Edits to an antibody Fv against a Haloferacales response regulator

The target is a response regulator receiver domain-containing protein from Haloferacales: MTEGDALILAVASRSRNLELMTKLLDEAGYRVLTADDIDEFDELLQEADGVSLTVLDIDGFTGEIWDRCERLQSLDVPILVLAKRLSSEVRQKALSLGARQLLEKPVRKGELRQSVQSLVAVQRPSE

The starting Fv, numbered sequentially along each chain: VH: EVQLVQSGAEVKKPGSSVKVSCKASGGRFRNHIFSWVRQAPGQGLEWMGAILLLLDTLNYAQKFQGRVTITADESTSTAYMELSSLRSEDTAVYYCARGLHGLLSARYWGQGTLVTVSS VL: NFMLTQPHSVSESPGKTVTISCTRSSGSIGRYGLQWYQQRPGSAPTTVIYENKRRPSGVPDRFSGSIDSSSNSASLTISGLKTEDEADYYCQSGDRSQLLFVFGGGTKLTVL

Predicted starting complex, target first:
């Protein structure tokens, strides 16, 4: 049913979390580009055009992460934000920068998979 | 900037082994697929196998099962390919190639390592 | 497993457009990404197309890739053909579930 060929960016500062996220997305059939620090993320942003979704775990990054969200917004790449704590300040900032959904960690595998599937389906053009 | 630098050319006798190294720079070493591809004189590209440390996965082309060993050392950002029981038909240029993360691609290529097997 | 079939050779005049085909024997050709590599004599391969139609930085936009689902084939199209485009071209696909790579046999492009 879901076509697993969409290209996804997975970003998390903790390597273990990035590995788990990547494995889940790969098992669901998505093609995944990964970054676990800002420099790698900046390299990925050079090739982000035509990416279907970014799954961004913001924990462990500084406020510089929001500049990267602005870049993704300018490229019309949807963002799913994961955070340990979704304070009203974090929620407001993420949504203002184009985040399509926010999930508070811990996130169950099923919930993450369903959110990604839904967001990828919404972004699929009729053509 | 991504660079793949391979070890130098080797001349080997039949029945021996060769181990070719590929030192990578640029990006997180463990996040990318590393493939080994060889090319005999006048022939096409022949995939030998690949490794991805991030997901702890490894596969070899059936033709080379039992003779090839692919490893990687994250601490030195170096991938290795060892081919044993060498024959004259193993004379080829051996390439390492790096994909882009978990994508099934060989986006970046090393300069190649000529292995000559002669008696 | 599956095979990728390419014509052995193609030729065309400078300034013209050439298309090199790549047909996959089973399974969808574009599912796990289809790559094109250029190899000039004596040199390592370089990537001209990855992930079906994406062009690496530095590759001229006269190189383009496409997928035809109905014939289960991919095409590399080179417009405004230059003598420097004379090379061997390889397509490559795979199967993600096995970490498997499959290369086509290669196509020699001659620019007359």
């Amino acid at each position: 049913m879901t076509e697993g060929d969409a290209l996804i960016l997975a970003v998390a500062s903790r390597s273990r979390n990035l590995e788990l996220m990547t494995k889940l997305l790969d098992e669901a059939g998505y093609r995944v580009l990964t970054a676990d620090d800002i420099d790698e993320f900046d390299e990925l942003l050079q090739e982000a055009d035509g990416v279907s979704l970014t799954v961004l775990d913001i924990d462990g990054f500084t406020g510089e992460i929001w500049d990267r969200c602005e870049r993704l917004q300018s490229l019309d790449v949807p963002i799913l934000v994961l955070a340990k704590r979704l304070s009203s300040e974090v929620r407001q900032k993420a949504l203002s920068l184009g985040a399509r959904q926010l999930l508070e960690k811990p996130v169950r595998k099923g919930e993450l998979r369903q959110s990604v599937q839904s967001l990828v389906a919404v972004q699929r053009p009729s053509e | 900037e991504v660079q793949l630098v391979q070890s130098g050319a080797e001349v080997k006798k039949p029945g021996s082994s060769v181990k070719v190294s590929c030192k990578a720079s640029g990006g997180r070493f463990r996040n990318h697929i590393f493939s080994w591809v060889r090319q005999a004189p006048g022939q096409g590209l022949e995939w030998m196998g690949a490794i991805l440390l991030l997901l702890d996965t490894l596969n070899y082309a059936q033709k080379f099962q039992g003779r090839v060993t692919i490893t990687a050392d994250e601490s030195t950002s170096t991938a290795y390919m060892e081919l044993s029981s060498l024959r004259s038909e193993d004379t080829a240029v051996y390439y390492c190639a790096r994909g882009l993360h978990g994508l099934l691609s060989a986006r970046y290529w090393g300069q190649g390592t000529l292995v000559t097997v002669s008696s | 497993n599956f095979m990728l079939t390419q014509p052995h050779s193609v030729s065309e005049s400078p300034g013209k457009t050439v298309t090199i085909s790549c047909t996959r024997s089973s399974g969808s050709i574009g599912r796990y990404g289809l790559q094109w590599y250029q190899q000039r004599p004596g040199s390592a391969p370089t990537t001209v197309i990855y992930e079906n139609k994406r062009r690496p930085s530095g590759v001229p936009d006269r190189f383009s890739g496409s997928i035809d689902s109905s014939s289960n084939s991919a095409s590399l199209t080179i417009s405004g053909l230059k003598t420097e485009d004379e090379a061997d071209y390889y397509c490559q696909s795979g199967d993600r579930s096995q970490l498997l790579f499959v290369f086509g046999g290669g196509t020699k492009l001659t620019v007359l």

All structures and binding effects here are model predictions, and experiments might show something different.

With heavy R28N and light G33E in place, the binder is predicted to fall far short of the starting design. Heavy Arg28, in CDR-H1, lies against target Asp36 and Glu40 and forms a salt bridge with Asp36, while light Gly33 only grazes target Arg31. Asparagine gives up the positive charge, and glutamate adds bulk where there was no side chain. The variant cannot be placed reliably on the target, and either edit may be responsible.

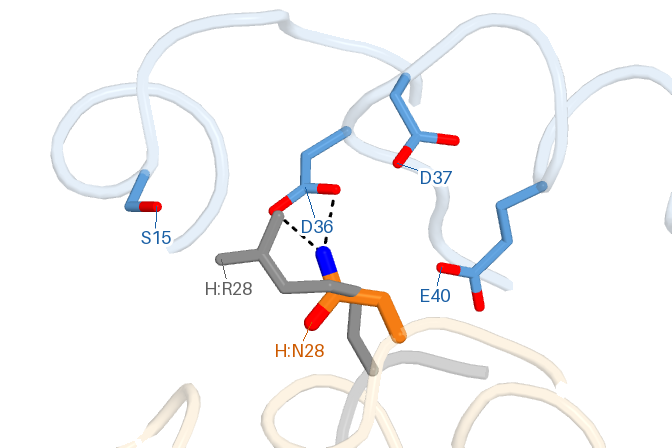
Heavy R28N near target Asp36, Asp37 and Glu40, with the old side chain in gray, the new one in orange and target residues in blue. Only one of the repeated predictions is pictured each time, with dashes for its possible hydrogen bonds; the text goes by what most predictions agree on, which may be fewer bonds.

The predicted effect of heavy L54F/H101Y, judged against the starting design, is a large reduction in binding. Heavy Leu54, in CDR-H2, rests on Glu19 and Thr22 of a target helix. Heavy His101, in CDR-H3, fits against target Leu33, Thr34 and Leu44 and hydrogen bonds to the backbone and side chain of Thr34. The larger aromatic replacements may crowd these sites, although no dependable binding geometry emerges to show this.

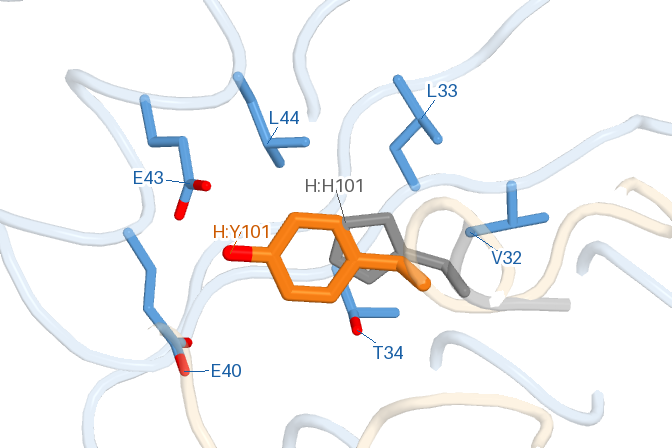
Heavy H101Y beside target Leu33, Thr34 and Leu44.

The model estimates that light R54K boosts binding. Lysine at this CDR-L2 position keeps both the positive charge of arginine and its hydrogen bond to the backbone of target Asp49. Nearby, light Tyr50 now packs against target Glu47, so the slimmer side chain may let this edge of the interface settle more closely. The variant becomes the working design.

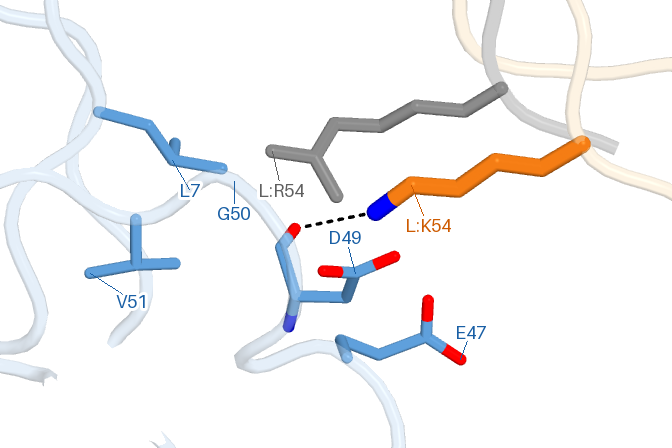
Light R54K near target Glu47 and Asp49.

After heavy H101Q, the binder is expected to bind far more loosely than the working design. Heavy His101 contacts target Leu33 and Leu44 and hydrogen bonds to the Thr34 backbone, whereas the glutamine variant has no well-defined position on the target. Glutamine can also form hydrogen bonds, which suggests that the shape of the flat, compact ring matters as well as its polarity.

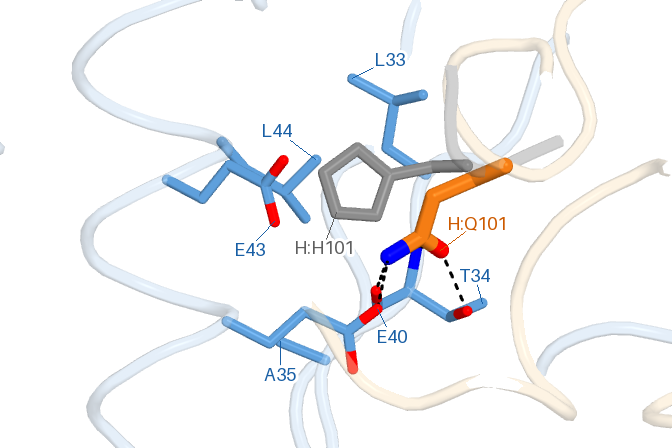
Heavy H101Q among target Leu33, Thr34 and Leu44.

In comparison to the working design, the binder carrying light G30R shows a large loss of predicted affinity. Light Gly30, in CDR-L1, has no persistent contact with the target, and the variant's placement is uncertain, so contacts do not explain the result. The loop may need a backbone conformation that glycine adopts more easily than other residues.

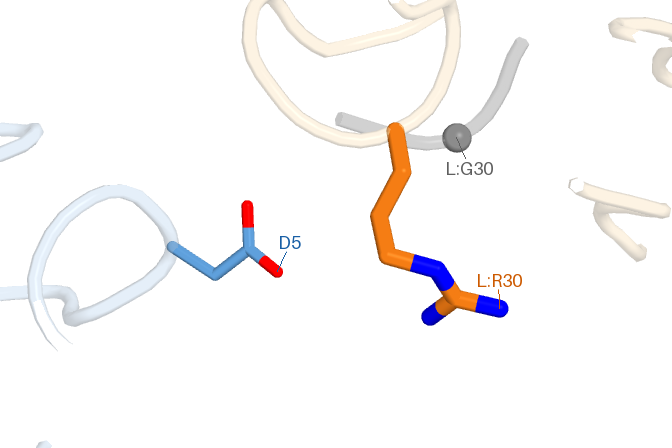
Light G30R and target Asp5.

With heavy L55N and light E51Y in place, the modelled binder underperforms the working design by a wide margin. Before the edits, heavy Leu55 lies on Thr22 and Lys23 of the target helix, and light Glu51 forms a salt bridge with target Arg31. Afterward, no reliable complex is predicted. Asparagine offers less nonpolar surface and tyrosine cannot supply the negative charge, but the cost of each cannot be separated.

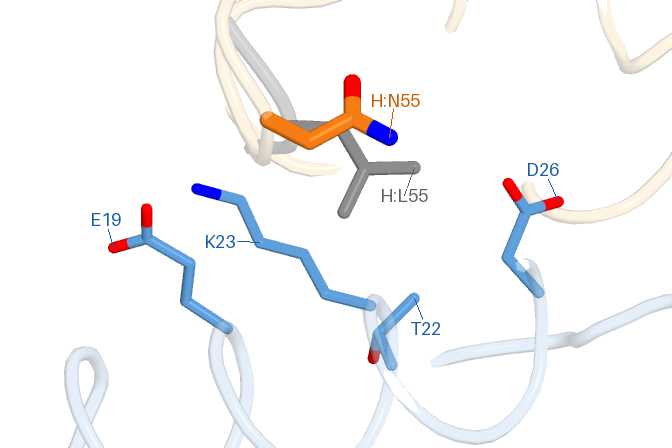
Heavy L55N, superimposed on the earlier design's pose, near target Thr22 and Lys23.

The computed effect of heavy L55Y alone is a large reduction in binding relative to the working design. The leucine contact with target Thr22 and Lys23 gives way to an uncertain binding mode. Tyrosine has ample surface for packing, so the likelier difficulty is that its long, rigid side chain fits poorly against this part of the helix.

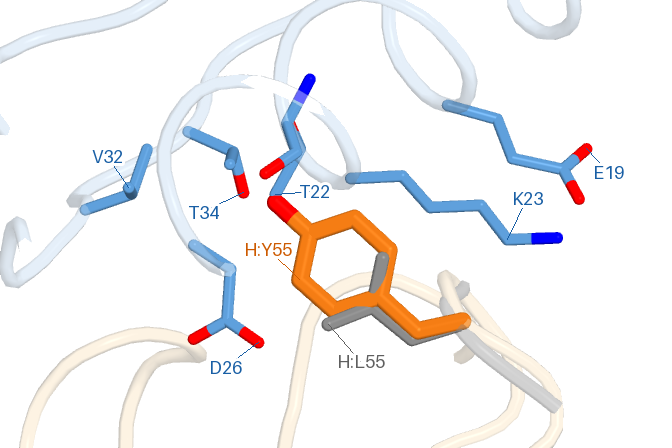
Heavy L55Y, superimposed on the earlier design's pose, near target Thr22, Lys23 and Asp26.

The model estimates that heavy N31Y/L54H greatly diminishes binding. In the working design, heavy Asn31 brushes target Leu18, Thr34, Asp36 and Glu40, and heavy Leu54 sits against target Glu19, Thr22 and Thr34. The variant finds no convincing fit. Tyrosine may be too large for the first site, or histidine too polar for the second.

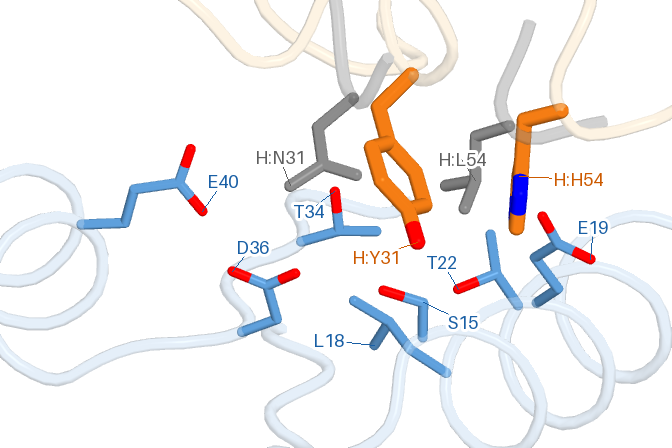
Heavy N31Y/L54H with target Leu18, Glu19, Thr22, Thr34, Asp36 and Glu40.

After heavy H101L, the binder is predicted to bind more loosely than the working design. The histidine contacts with target Leu33, Leu44 and the Thr34 backbone disappear, and leucine only skims target Thr22, Asp26 and Val32. Heavy Leu100 gains packing on target Leu33, and heavy Gly102 gains a backbone hydrogen bond with target Val32. These gains apparently do not make up for a side chain that could both pack and hydrogen bond.

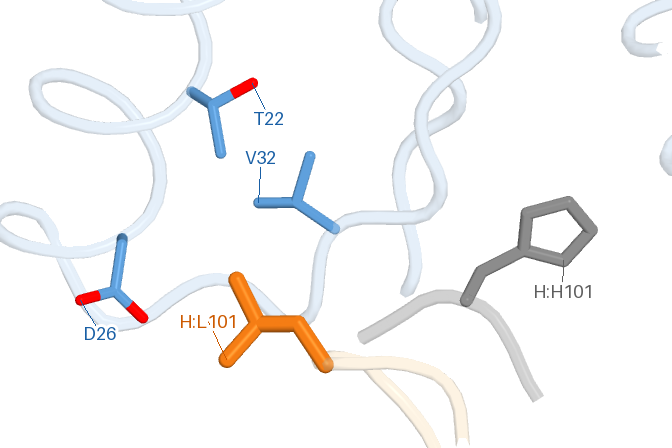
Heavy H101L near target Thr22, Asp26 and Val32, with the old binder superimposed on the new pose.

In comparison to the working design, the binder carrying heavy R28S shows a gain in predicted affinity. Arginine forms salt bridges with target Asp36 and Asp37, and serine gives these up while keeping the packing and backbone hydrogen bond with target Glu40. Heavy Asn31 gains a hydrogen bond to target Asp36. Exposed salt bridges often contribute little, and a short side chain may give Asn31 better access to this acidic patch. The edit joins light R54K in the working design.

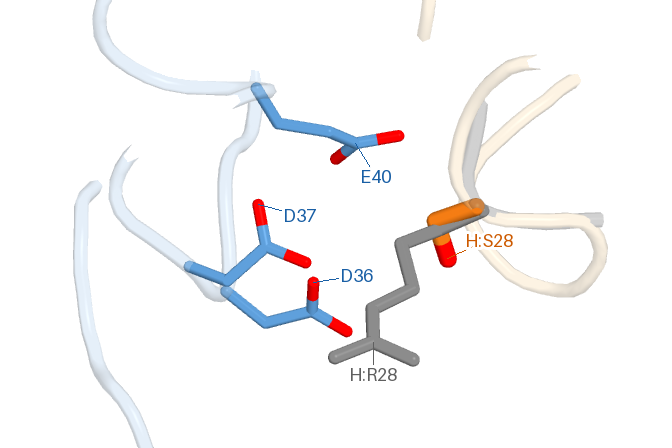
Heavy R28S beside target Asp36, Asp37 and Glu40.

With heavy H32G/L54N in place, the binder is predicted to do much worse than the updated working design. Heavy His32 hydrogen bonds to target Glu40 and heavy Leu54 rests on target Glu19 and Thr22, but the variant has no trustworthy placement. Glycine removes the histidine side chain and may loosen CDR-H1, while asparagine makes a nonpolar contact polar. Either could account for the loss.

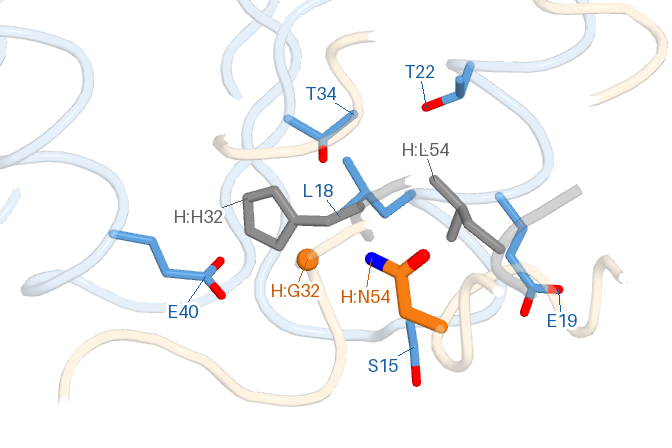
Heavy H32G/L54N with target Glu19, Thr22 and Glu40.

The modelled effect of heavy T57K/G99V, judged against the working design, is an improvement in binding. Heavy Thr57 has no lasting target contact, whereas lysine reaches target Asp26 and forms a salt bridge. Heavy position 99 makes no steady contact as either glycine or valine, yet the contacts of CDR-H3 shift. Heavy His101 leaves target Leu33 and Thr34, and both it and heavy Gly102 hydrogen bond to the backbone of target Val32. The gain comes despite a lost hydrogen bond from heavy Arg30 to target Ser15 and a close approach of like charges between heavy Asp56 and target Glu19. The new salt bridge, a loop reshaped by valine, or both may be responsible, and both edits are carried forward.

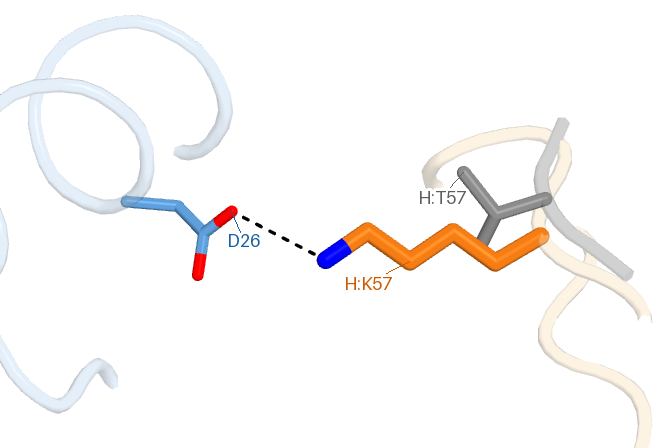
Heavy T57K and target Asp26.

The model estimates that heavy S28R/L54F sharply diminishes binding relative to this working design. The restored arginine replaces serine's hydrogen bond to target Asp36 with packing and a salt bridge, and heavy Asn31 loses its own bond to that aspartate. Phenylalanine keeps the contacts with target Glu19 and Thr22 but not Thr34. Heavy Leu103 also comes away from target Glu47, and relief of the like-charge contact at heavy Asp56 does not compensate. The result agrees with the earlier preference for serine, though phenylalanine may share the blame.

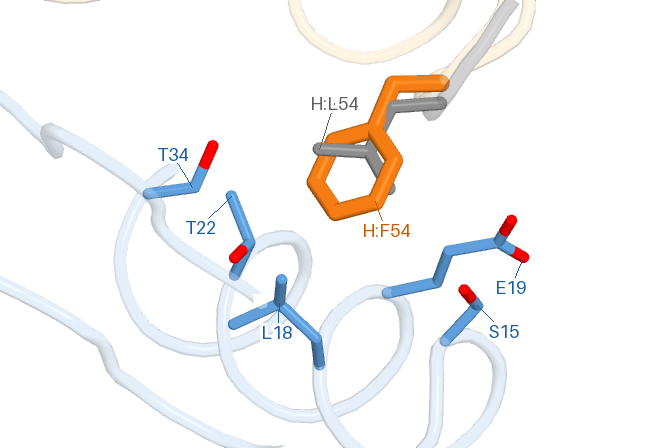
Heavy L54F near target Glu19, Thr22 and Thr34.

After heavy S28Y/H101Y, the binder is expected to bind more loosely than the working design. Heavy Tyr28 lies against target Asp36 without serine's hydrogen bond. Heavy Tyr101 trades the histidine bond to the target Val32 backbone for packing and a hydrogen bond at target Asp26. Again heavy Asn31 loses target Asp36 and heavy Leu103 loses target Glu47, which suggests that the bulkier residues make their contacts at the expense of others.

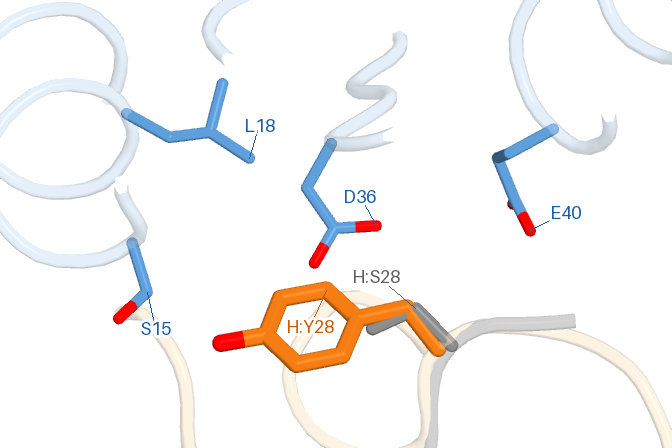
Heavy S28Y near target Asp36 and Glu40.

In comparison to the working design, the binder carrying heavy L100P shows a large loss of computed affinity. Leucine makes only light contact with target Leu33 and Leu44, and proline still grazes Leu33, so the local change is small. Elsewhere, heavy Ser28 loses its hydrogen bond to target Asp36, and heavy Leu103 no longer rests on target Glu47. Proline restricts the backbone and lacks an amide hydrogen, so it may distort CDR-H3 and shift the whole Fv.

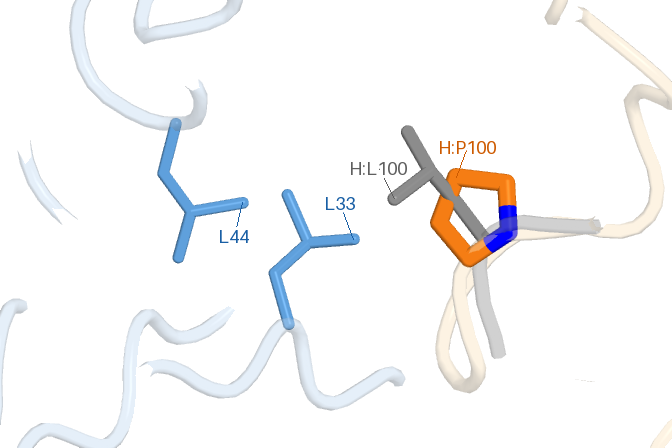
Heavy L100P beside target Leu33 and Leu44.

The best design overall carries heavy R28S/T57K/G99V and light R54K, and is predicted to bind far better than the starting design, with a confidently modelled interface: VH: EVQLVQSGAEVKKPGSSVKVSCKASGGSFRNHIFSWVRQAPGQGLEWMGAILLLLDKLNYAQKFQGRVTITADESTSTAYMELSSLRSEDTAVYYCARVLHGLLSARYWGQGTLVTVSS VL: NFMLTQPHSVSESPGKTVTISCTRSSGSIGRYGLQWYQQRPGSAPTTVIYENKKRPSGVPDRFSGSIDSSSNSASLTISGLKTEDEADYYCQSGDRSQLLFVFGGGTKLTVL

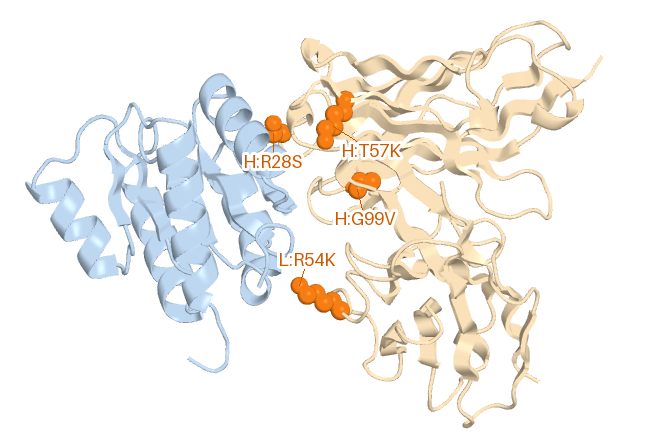
The final complex, with the target in pale blue, the binder in pale orange and the side chains that differ from the start as orange spheres.

The predictions favor a binder that combines aliphatic packing and backbone hydrogen bonds with complementary charges. Heavy Leu54 and Leu55 cover the target helix from Glu19 to Asp26, and heavy Leu103 lies on target Leu7, Leu33 and Glu47. Heavy His101 and Gly102 bond to the target strand at Val32, with valine accepted at heavy position 99. At target Asp36 and Glu40, small polar residues are preferred, namely heavy Ser28 and Asn31, even though arginine at position 28 can form salt bridges.

Elsewhere, the favored design meets target acids with basic side chains: heavy Lys57 and light Arg96 at Asp26, heavy Arg98 at Glu43, heavy Arg107 at Glu47 and light Arg31 at Asp5. Light Glu51 pairs with target Arg31, light Tyr50 engages target Glu47, and lysine is preferred to arginine at light position 54.

The predictions argue against glutamine or leucine at heavy 101, tyrosine at heavy 55, proline at heavy 100 and arginine at light 30, the last two despite little or no direct contact. Tyrosine at heavy 101 and aromatic or polar replacements for heavy Leu54 also look unfavorable, although that evidence comes only from paired edits.